User: The target is a DUF2577 domain-containing protein from Bacillales: MLDIIKKASLGAVSNTNPVAFSYGQVTGAEPLQIQVDQRFVLSGSALVLPEAVTECRIELDGRQLLIRRGLEPGDRVLLLRMQGGQSYVVLDRLVDL

The starting design is a 63-residue minibinder: DPEIERARREFQEIMRELTESFPEVVERDPNRSPARLAQLTRLREKVKIMSFLLFIARVRRLQ

Predicted starting complex, target first:
């Protein structure tokens, strides 16, 4: 009976690292580094970065125009921890007013 | 079909987890404004819709 309970706990990925919303704060931009809950810093393959939170520039009349800035140190973001806890999606930059 | 049933259970688990995590995010927001709540709510709904569409696509592939 105890072995079944232990196996269920160890085998249930959602029980140990469920999908969850989380806050993050950008601590570095190149490379991108995001701190979660003041305990973890995420970088590289642990981050899934949608185009909507990346830098966007267009060309108009021979000039480059910055339409949307990329993430910068100090920015707060809403994260989605994927099931298993190995990847986080950056859902959006949070604007502090 | 046991693969479809597994897909359904995993989807229900994801929806439960999203529902349970959201109030804590709202409570811990230092900038509690109507605009911020609207942003967070919109993001929650977007994730829920995306999760449902992924589940539907998975079920269709298994049939």
């Amino acid at each position: 009976m105890l072995d079944i309970i232990k196996k269920a706990s160890l085998g249930a990925v959602s029980n140990t690292n469920p999908v969850a919303f989380s806050y993050g704060q950008v601590t570095g931009a190149e490379p991108l580094q995001i701190q979660v809950d003041q305990r973890f810093v995420l970088s590289g393959s642990a981050l899934v970065l949608p185009e909507a939170v990346t830098e966007c520039r267009i060309e108009l009349d021979g000039r480059q125009l910055l339409i949307r800035r990329g993430l910068e140190p100090g920015d707060r973001v809403l994260l989605l921890r994927m099931q298993g806890g190995q990847s986080y999606v950056v859902l959006d930059r949070l604007v502090d007013l | 079909d046991p693969e479809i049933e597994r897909a359904r259970r995993e989807f229900q688990e994801i929806m439960r987890e999203l529902t349970e995590s959201f109030p804590e995010v709202v409570e811990r927001d230092p900038n509690r404004s109507p605009a911020r709540l609207a942003q967070l709510t919109r993001l929650r709904e977007k994730v829920k819709i995306m999760s449902f569409l992924l589940f539907i696509a998975r079920v269709r592939r298994l049939q």

Where does it sit on the target?

Reply: Its two helices lie against target strands carrying F21, Y23, L78, L80 and L91. Helix 1 runs past the target's P18 to Y23, while helix 2 reaches its L91 to D96. Every structure and outcome here is a computed prediction, untested by experiment. Each design is compared with its parent, the best design so far.

User: What does the swap E17N do?

Reply: The binder's E17, in helix 1, rests on target P18 and hydrogen-bonds to the backbone of target V19. The swap is predicted to boost binding greatly, and this design becomes the parent. N17 keeps the P18 contact without the hydrogen bond. Elsewhere, binder R28 and D29 reach target Y23, binder R36 no longer sits near the like charge of target R76, and binder Q39 loses its bond to target D92. The shorter, neutral side chain may let the whole binder settle more comfortably.

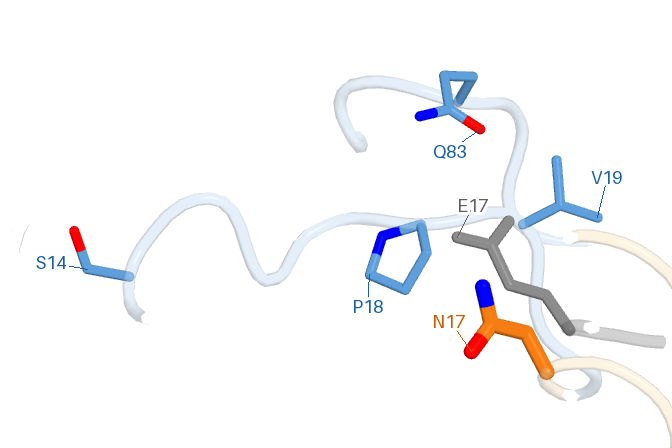
E17N beside target S14, P18, V19 and Q83, with the old side chain gray, the new one orange and target residues blue. Dashes in these pictures mark polar contacts in a single prediction; the description keeps to bonds found in a majority of the models.

User: What about S21F with R36K?

Reply: Binder S21, in helix 1, touches target A20 and F21 and hydrogen-bonds to the latter's backbone. Binder R36, in helix 2, bonds to the backbone of target L94 and V95 and forms a salt bridge with D96. The calculation strongly disfavors the pair, and no reliable placement emerges. Phenylalanine may crowd a tight spot, and lysine offers fewer hydrogen bonds than arginine, but their effects cannot be separated.

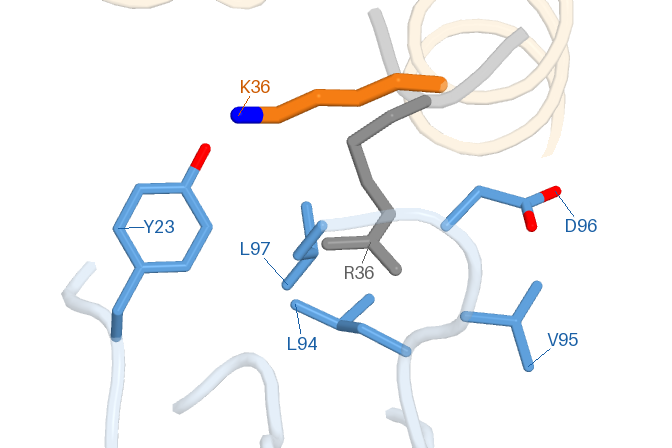
R36K with target Y23, L94, V95 and D96.

User: And R36M together with Q39F?

Reply: Binder R36 holds the target's L94 to D96 loop, while binder Q39, a turn along helix 2, touches target L94 and bonds to the R93 backbone. This design is far inferior by the score. Its position on the target is uncertain, perhaps because neither hydrophobic replacement can reproduce those polar links.

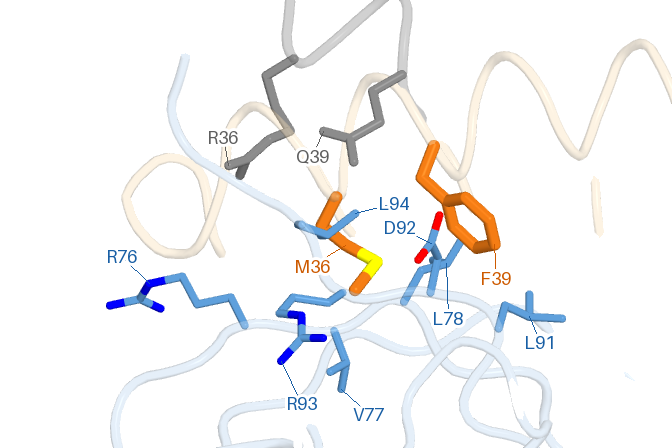
R36M and Q39F laid onto the parent's pose, near target L78, D92, R93 and L94.

User: How do R28E and D29E fare?

Reply: Binder R28 ends helix 1 and D29 begins the loop. Both touch target Y23, and R28 forms a salt bridge with target D37. Together the swaps are predicted to diminish binding sharply, leaving no dependable picture of the complex. Repulsion between binder E28 and target D37 is plausible, though the longer side chain at 29 may contribute.

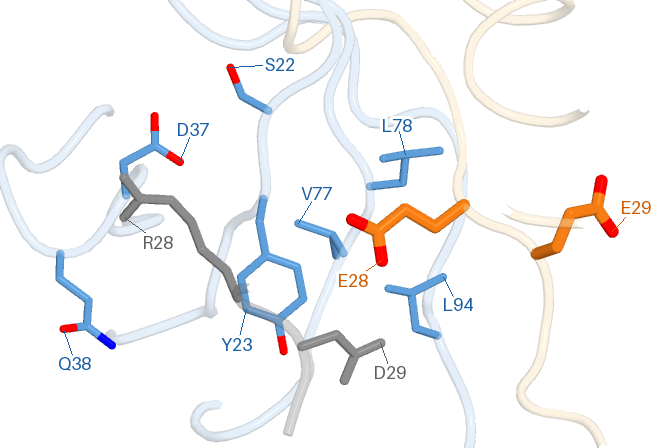
R28E and D29E laid onto the parent's pose, near target Y23, D37 and Q38.

User: What happens with N17L and F22L?

Reply: In helix 1, N17 meets target P18 and F22 meets target F21. By the score, the design is far inferior to the parent, and it cannot be placed with confidence. Losing the polar amide, the aromatic contact or both could be responsible.

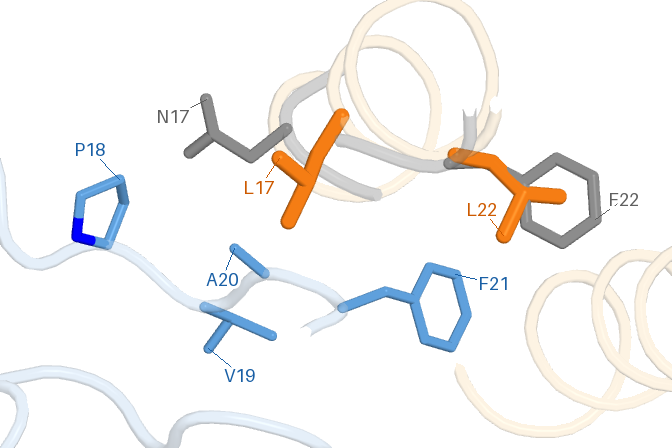
N17L and F22L laid onto the parent's pose, along target P18 to F21.

User: What about V25L alone?

Reply: Binder V25, in helix 1, nestles among target F21, S22, Y23 and L78. Leucine is heavily disfavored by the calculation, and its contacts are unresolved. Since both residues are hydrophobic, the likely problem is fit: this enclosed spot may lack room for a longer side chain.

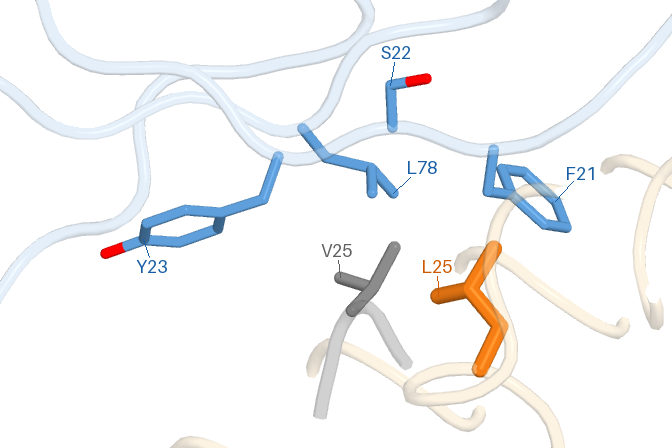
V25L laid onto the parent's pose, among target F21, S22, Y23 and L78.

User: And R28Q?

Reply: Binder R28 lies against target Y23 and pairs with the charge of target D37. The design is about level by the score, so the parent stays. Q28 keeps the Y23 contact and hydrogen-bonds to D37, which suggests that a neutral polar group can stand in for the salt bridge.

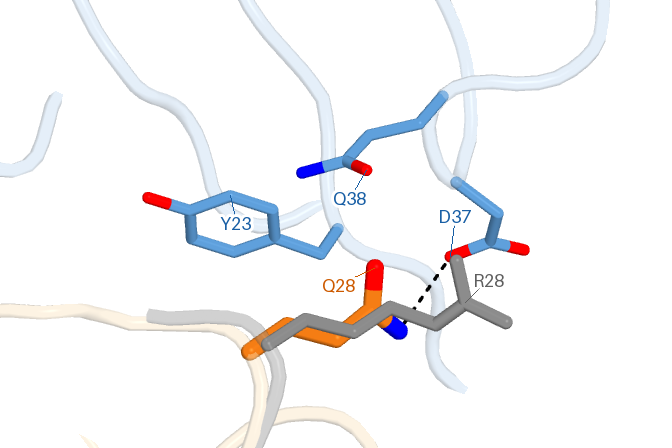
R28Q with target Y23, D37 and Q38.

User: What do F22M and Q39G do together?

Reply: Binder F22 touches target F21, and binder Q39 engages target L94 and the R93 backbone. The combination is predicted to diminish binding greatly, with no trustworthy arrangement of the two proteins. Methionine gives up a flat ring, while glycine removes a side chain and tends to loosen helices. Either could matter.

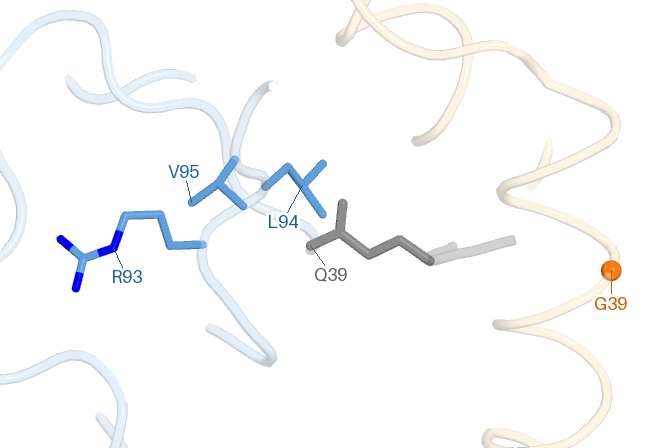
Q39G laid onto the parent's pose, beside target R93, L94 and V95.

User: How about L18Q with D29H?

Reply: Binder L18, in helix 1, covers target V19, A20 and F21, and binder D29 touches target Y23. The calculation strongly disfavors this design and leaves its placement unsettled. A polar amide probably suits that hydrophobic patch poorly, but the histidine's share is unknown.

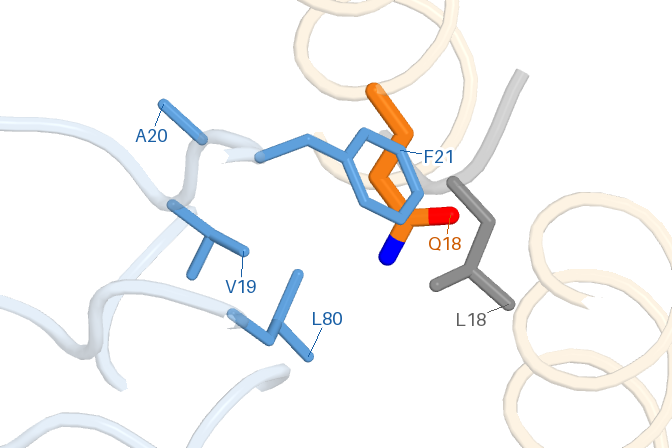
L18Q with target V19, A20, F21 and L80.

User: And L18P?

Reply: This replaces the same leucine over target V19, A20 and F21. The result is far inferior by the score, with no clear binding mode. Proline lacks the backbone NH that a helix needs for hydrogen bonding, so it probably distorts helix 1 as well as removing leucine's bulk.

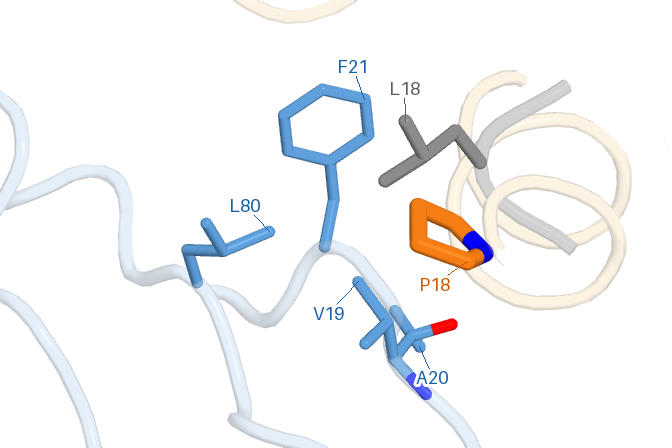
L18P laid onto the parent's pose, near target V19, A20, F21 and L80.

User: What does L43P do?

Reply: Binder L43, in helix 2, sits against target L78 and D92. The swap is predicted to diminish binding severely. No new contacts can be trusted, but proline plausibly bends the helix just where it crosses the target's strands.

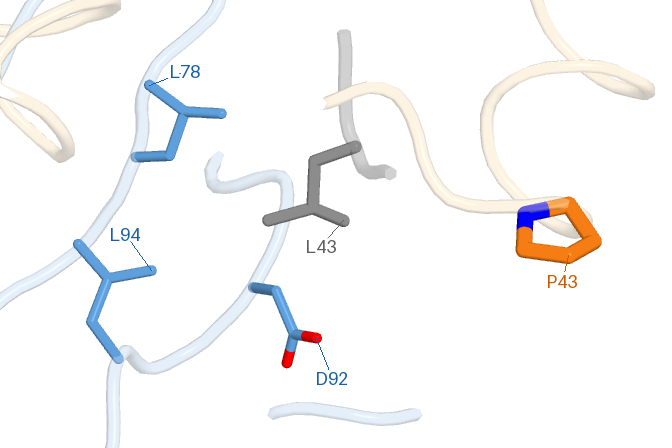
L43P laid onto the parent's pose, near target L78, D92 and L94.

User: What about L40F?

Reply: Binder L40, also in helix 2, contacts target L78 and L94. Phenylalanine is strongly disfavored by the calculation. Yet F40 touches the same leucines, and binder Q39 gains a hydrogen bond to target D92, so the contacts do not explain the result. The rigid ring may simply fit less well.

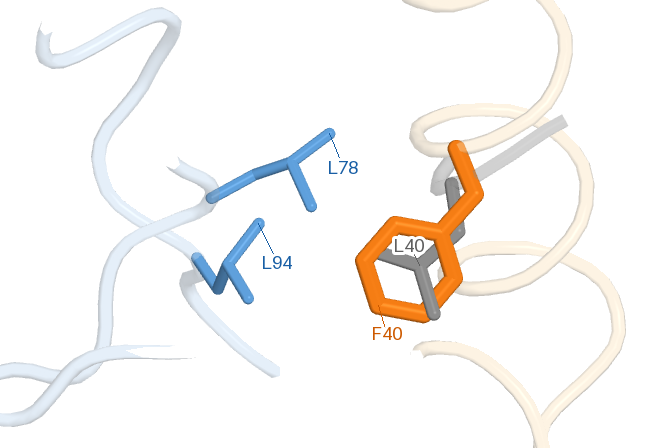
L40F with target L78 and L94.

User: And N31K with L40R?

Reply: The binder's loop residue N31 hydrogen-bonds to target D96, while its L40 lies on target L78 and L94. This pair is far inferior by the score and yields no convincing complex. A charge pressed against leucines is probably costly, though losing the asparagine's bond could also count.

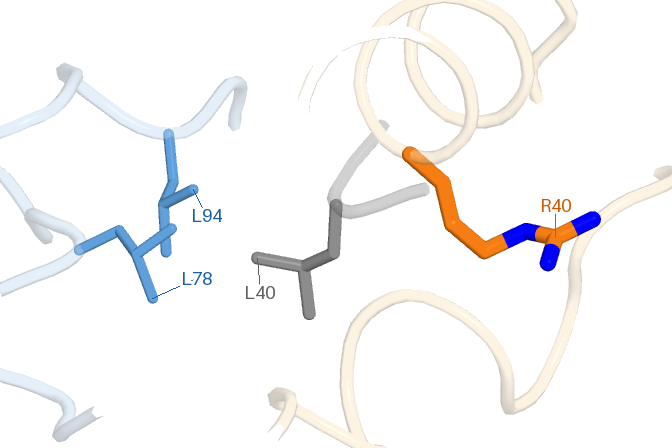
L40R with target L78 and L94.

User: How does R44V fare?

Reply: Binder R44, in helix 2, leans on target F21. The swap is predicted to diminish binding. V44 still touches that ring, but binder F22 no longer does. Arginine's long side chain may help organize the packing around target F21, and valine is also less suited to a helix.

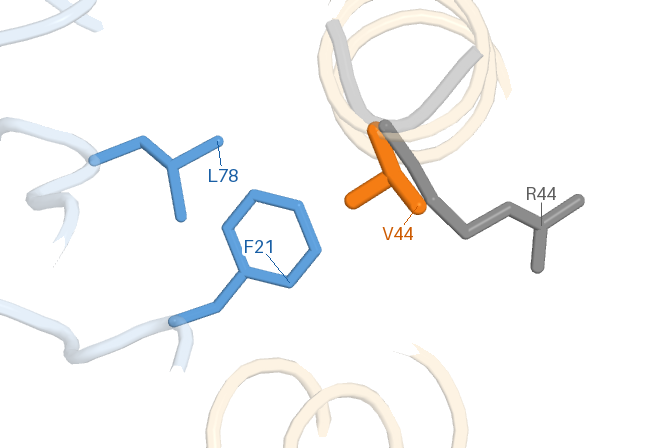
R44V with target F21 and L78.

User: What about L18I?

Reply: Binder L18 spans target V19, A20 and F21. Its isomer is inferior by the score. I18 reaches only F21, and binder S21, V25 and Q39 lose packing against target F21, S22 and L94, respectively. Binder D29 gains a salt bridge to target R76 and binder Q39 a bond to target D92, but binder R36 comes near R76's like charge. Branching closer to the backbone may unsettle how the helix sits.

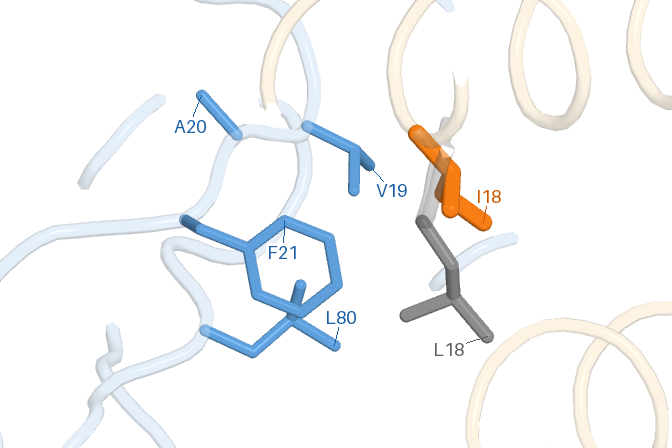
L18I with target V19, A20, F21 and L80.

User: What does S51Y do?

Reply: Binder S51, in helix 2, has no consistent contact with the target. The calculation favors the swap, which joins E17N in the new parent. Y51 rests on target V19, so the larger aromatic side chain probably covers hydrophobic surface that serine cannot reach.

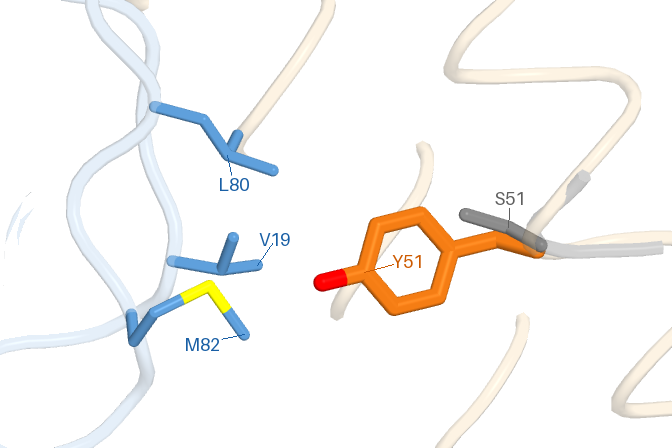
S51Y with target V19, L80 and M82.

User: And L18F with Q39S?

Reply: In this parent, binder L18 touches target A20 and F21, while binder Q39 touches target L94 and bonds to the backbone of R93 and V95. The swaps are predicted to diminish binding greatly, and the binder's position becomes uncertain. Phenylalanine may be too bulky or serine too short, but neither is tried alone.

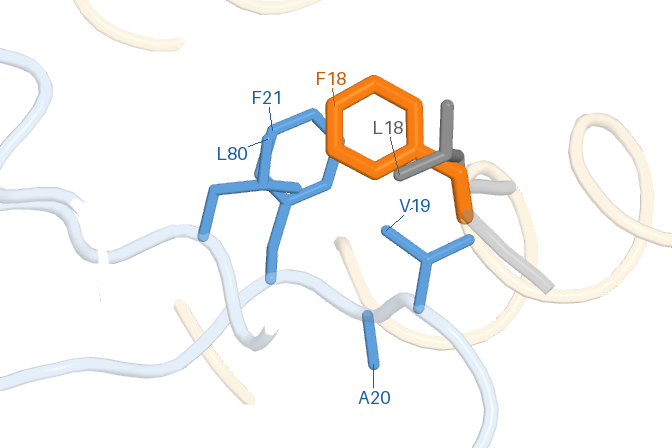
L18F laid onto the parent's pose, near target V19, A20, F21 and L80.

User: How about V25L with R36E?

Reply: Binder V25 sits among target F21, S22, Y23 and L78, and binder R36 engages target L94, V95 and D96. By the score, this design is far inferior. The binder shifts: its L25 touches only target F21, and its E36 finds no lasting partner. Binder S21 and R28 also lose packing against target F21 and Y23, respectively. V25L alone is strongly disfavored in the earlier parent, and repulsion between binder E36 and target D96 may add to the cost.

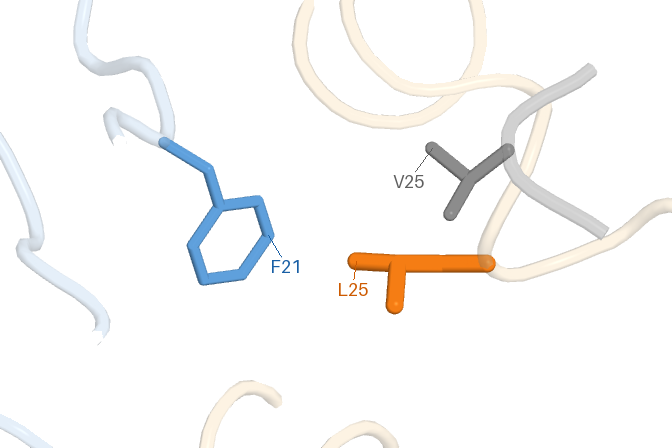
V25L beside target F21, with the parent binder laid onto the new pose.

User: What about D1S with R28Q?

Reply: D1, at the binder's N-terminus, makes no stable target contact, while binder R28 touches target Y23 and forms the salt bridge with D37. This design is superior by the score and becomes the parent. S1 likewise has no steady partner, and Q28 lies against target Y23 and D37, hydrogen-bonding to D37 and Q38. Binder D29 gains a bond to target Y23, and binder E24 is no longer near the like charge of target D37. That polar network may explain the gain, but R28Q alone is about level in the earlier parent, so neither swap can take sole credit.

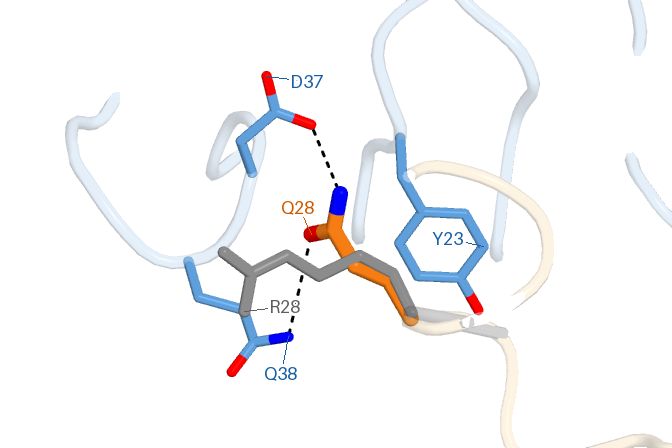
R28Q with target Y23, D37 and Q38.

User: Which design is best overall?

Reply: The one carrying D1S, E17N, R28Q and S51Y is far superior to the start by the score, and its interface is predicted with confidence. Its sequence is: SPEIERARREFQEIMRNLTESFPEVVEQDPNRSPARLAQLTRLREKVKIMYFLLFIARVRRLQ

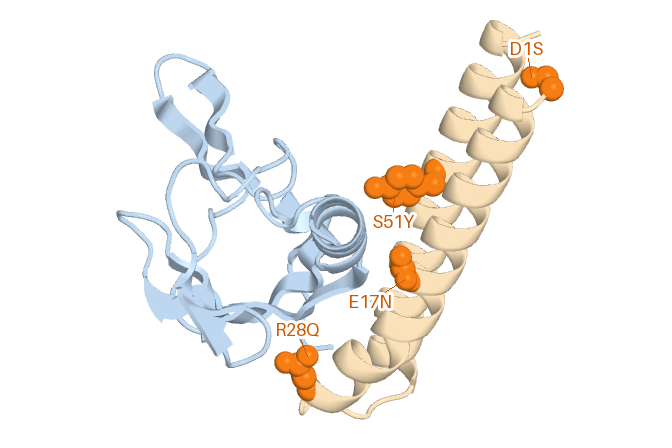
The whole final complex, with the target pale blue, the binder pale orange and side chains that differ from the start as orange spheres.

User: What does this target want from a binder?

Reply: The predictions favor intact helices with a closely fitted hydrophobic center. Binder L18, F22, V25, R44 and V47 surround target F21, while binder L40 and L43 cover target L78. Shape seems to matter as much as hydrophobicity: leucine is preferred at 18 and 40, valine over leucine at 25, and arginine over valine at 44. Tyrosine at 51 extends this surface to target V19.

Around that center, they favor polar side chains. Asparagine is preferred to glutamate at binder position 17, and either glutamine or arginine at 28 suits target D37. The best design also keeps its S21, R36 and Q39, which hydrogen-bond to the target's backbone, with R36 also pairing with target D96. Those positions change only in paired swaps, so their individual importance is less certain.

The predictions argue against proline in the contacting helices and against extra bulk at binder positions 25 and 40. More tentatively, they argue against polar or charged groups at 18 and 40, and against acidic side chains facing target D37 or D96.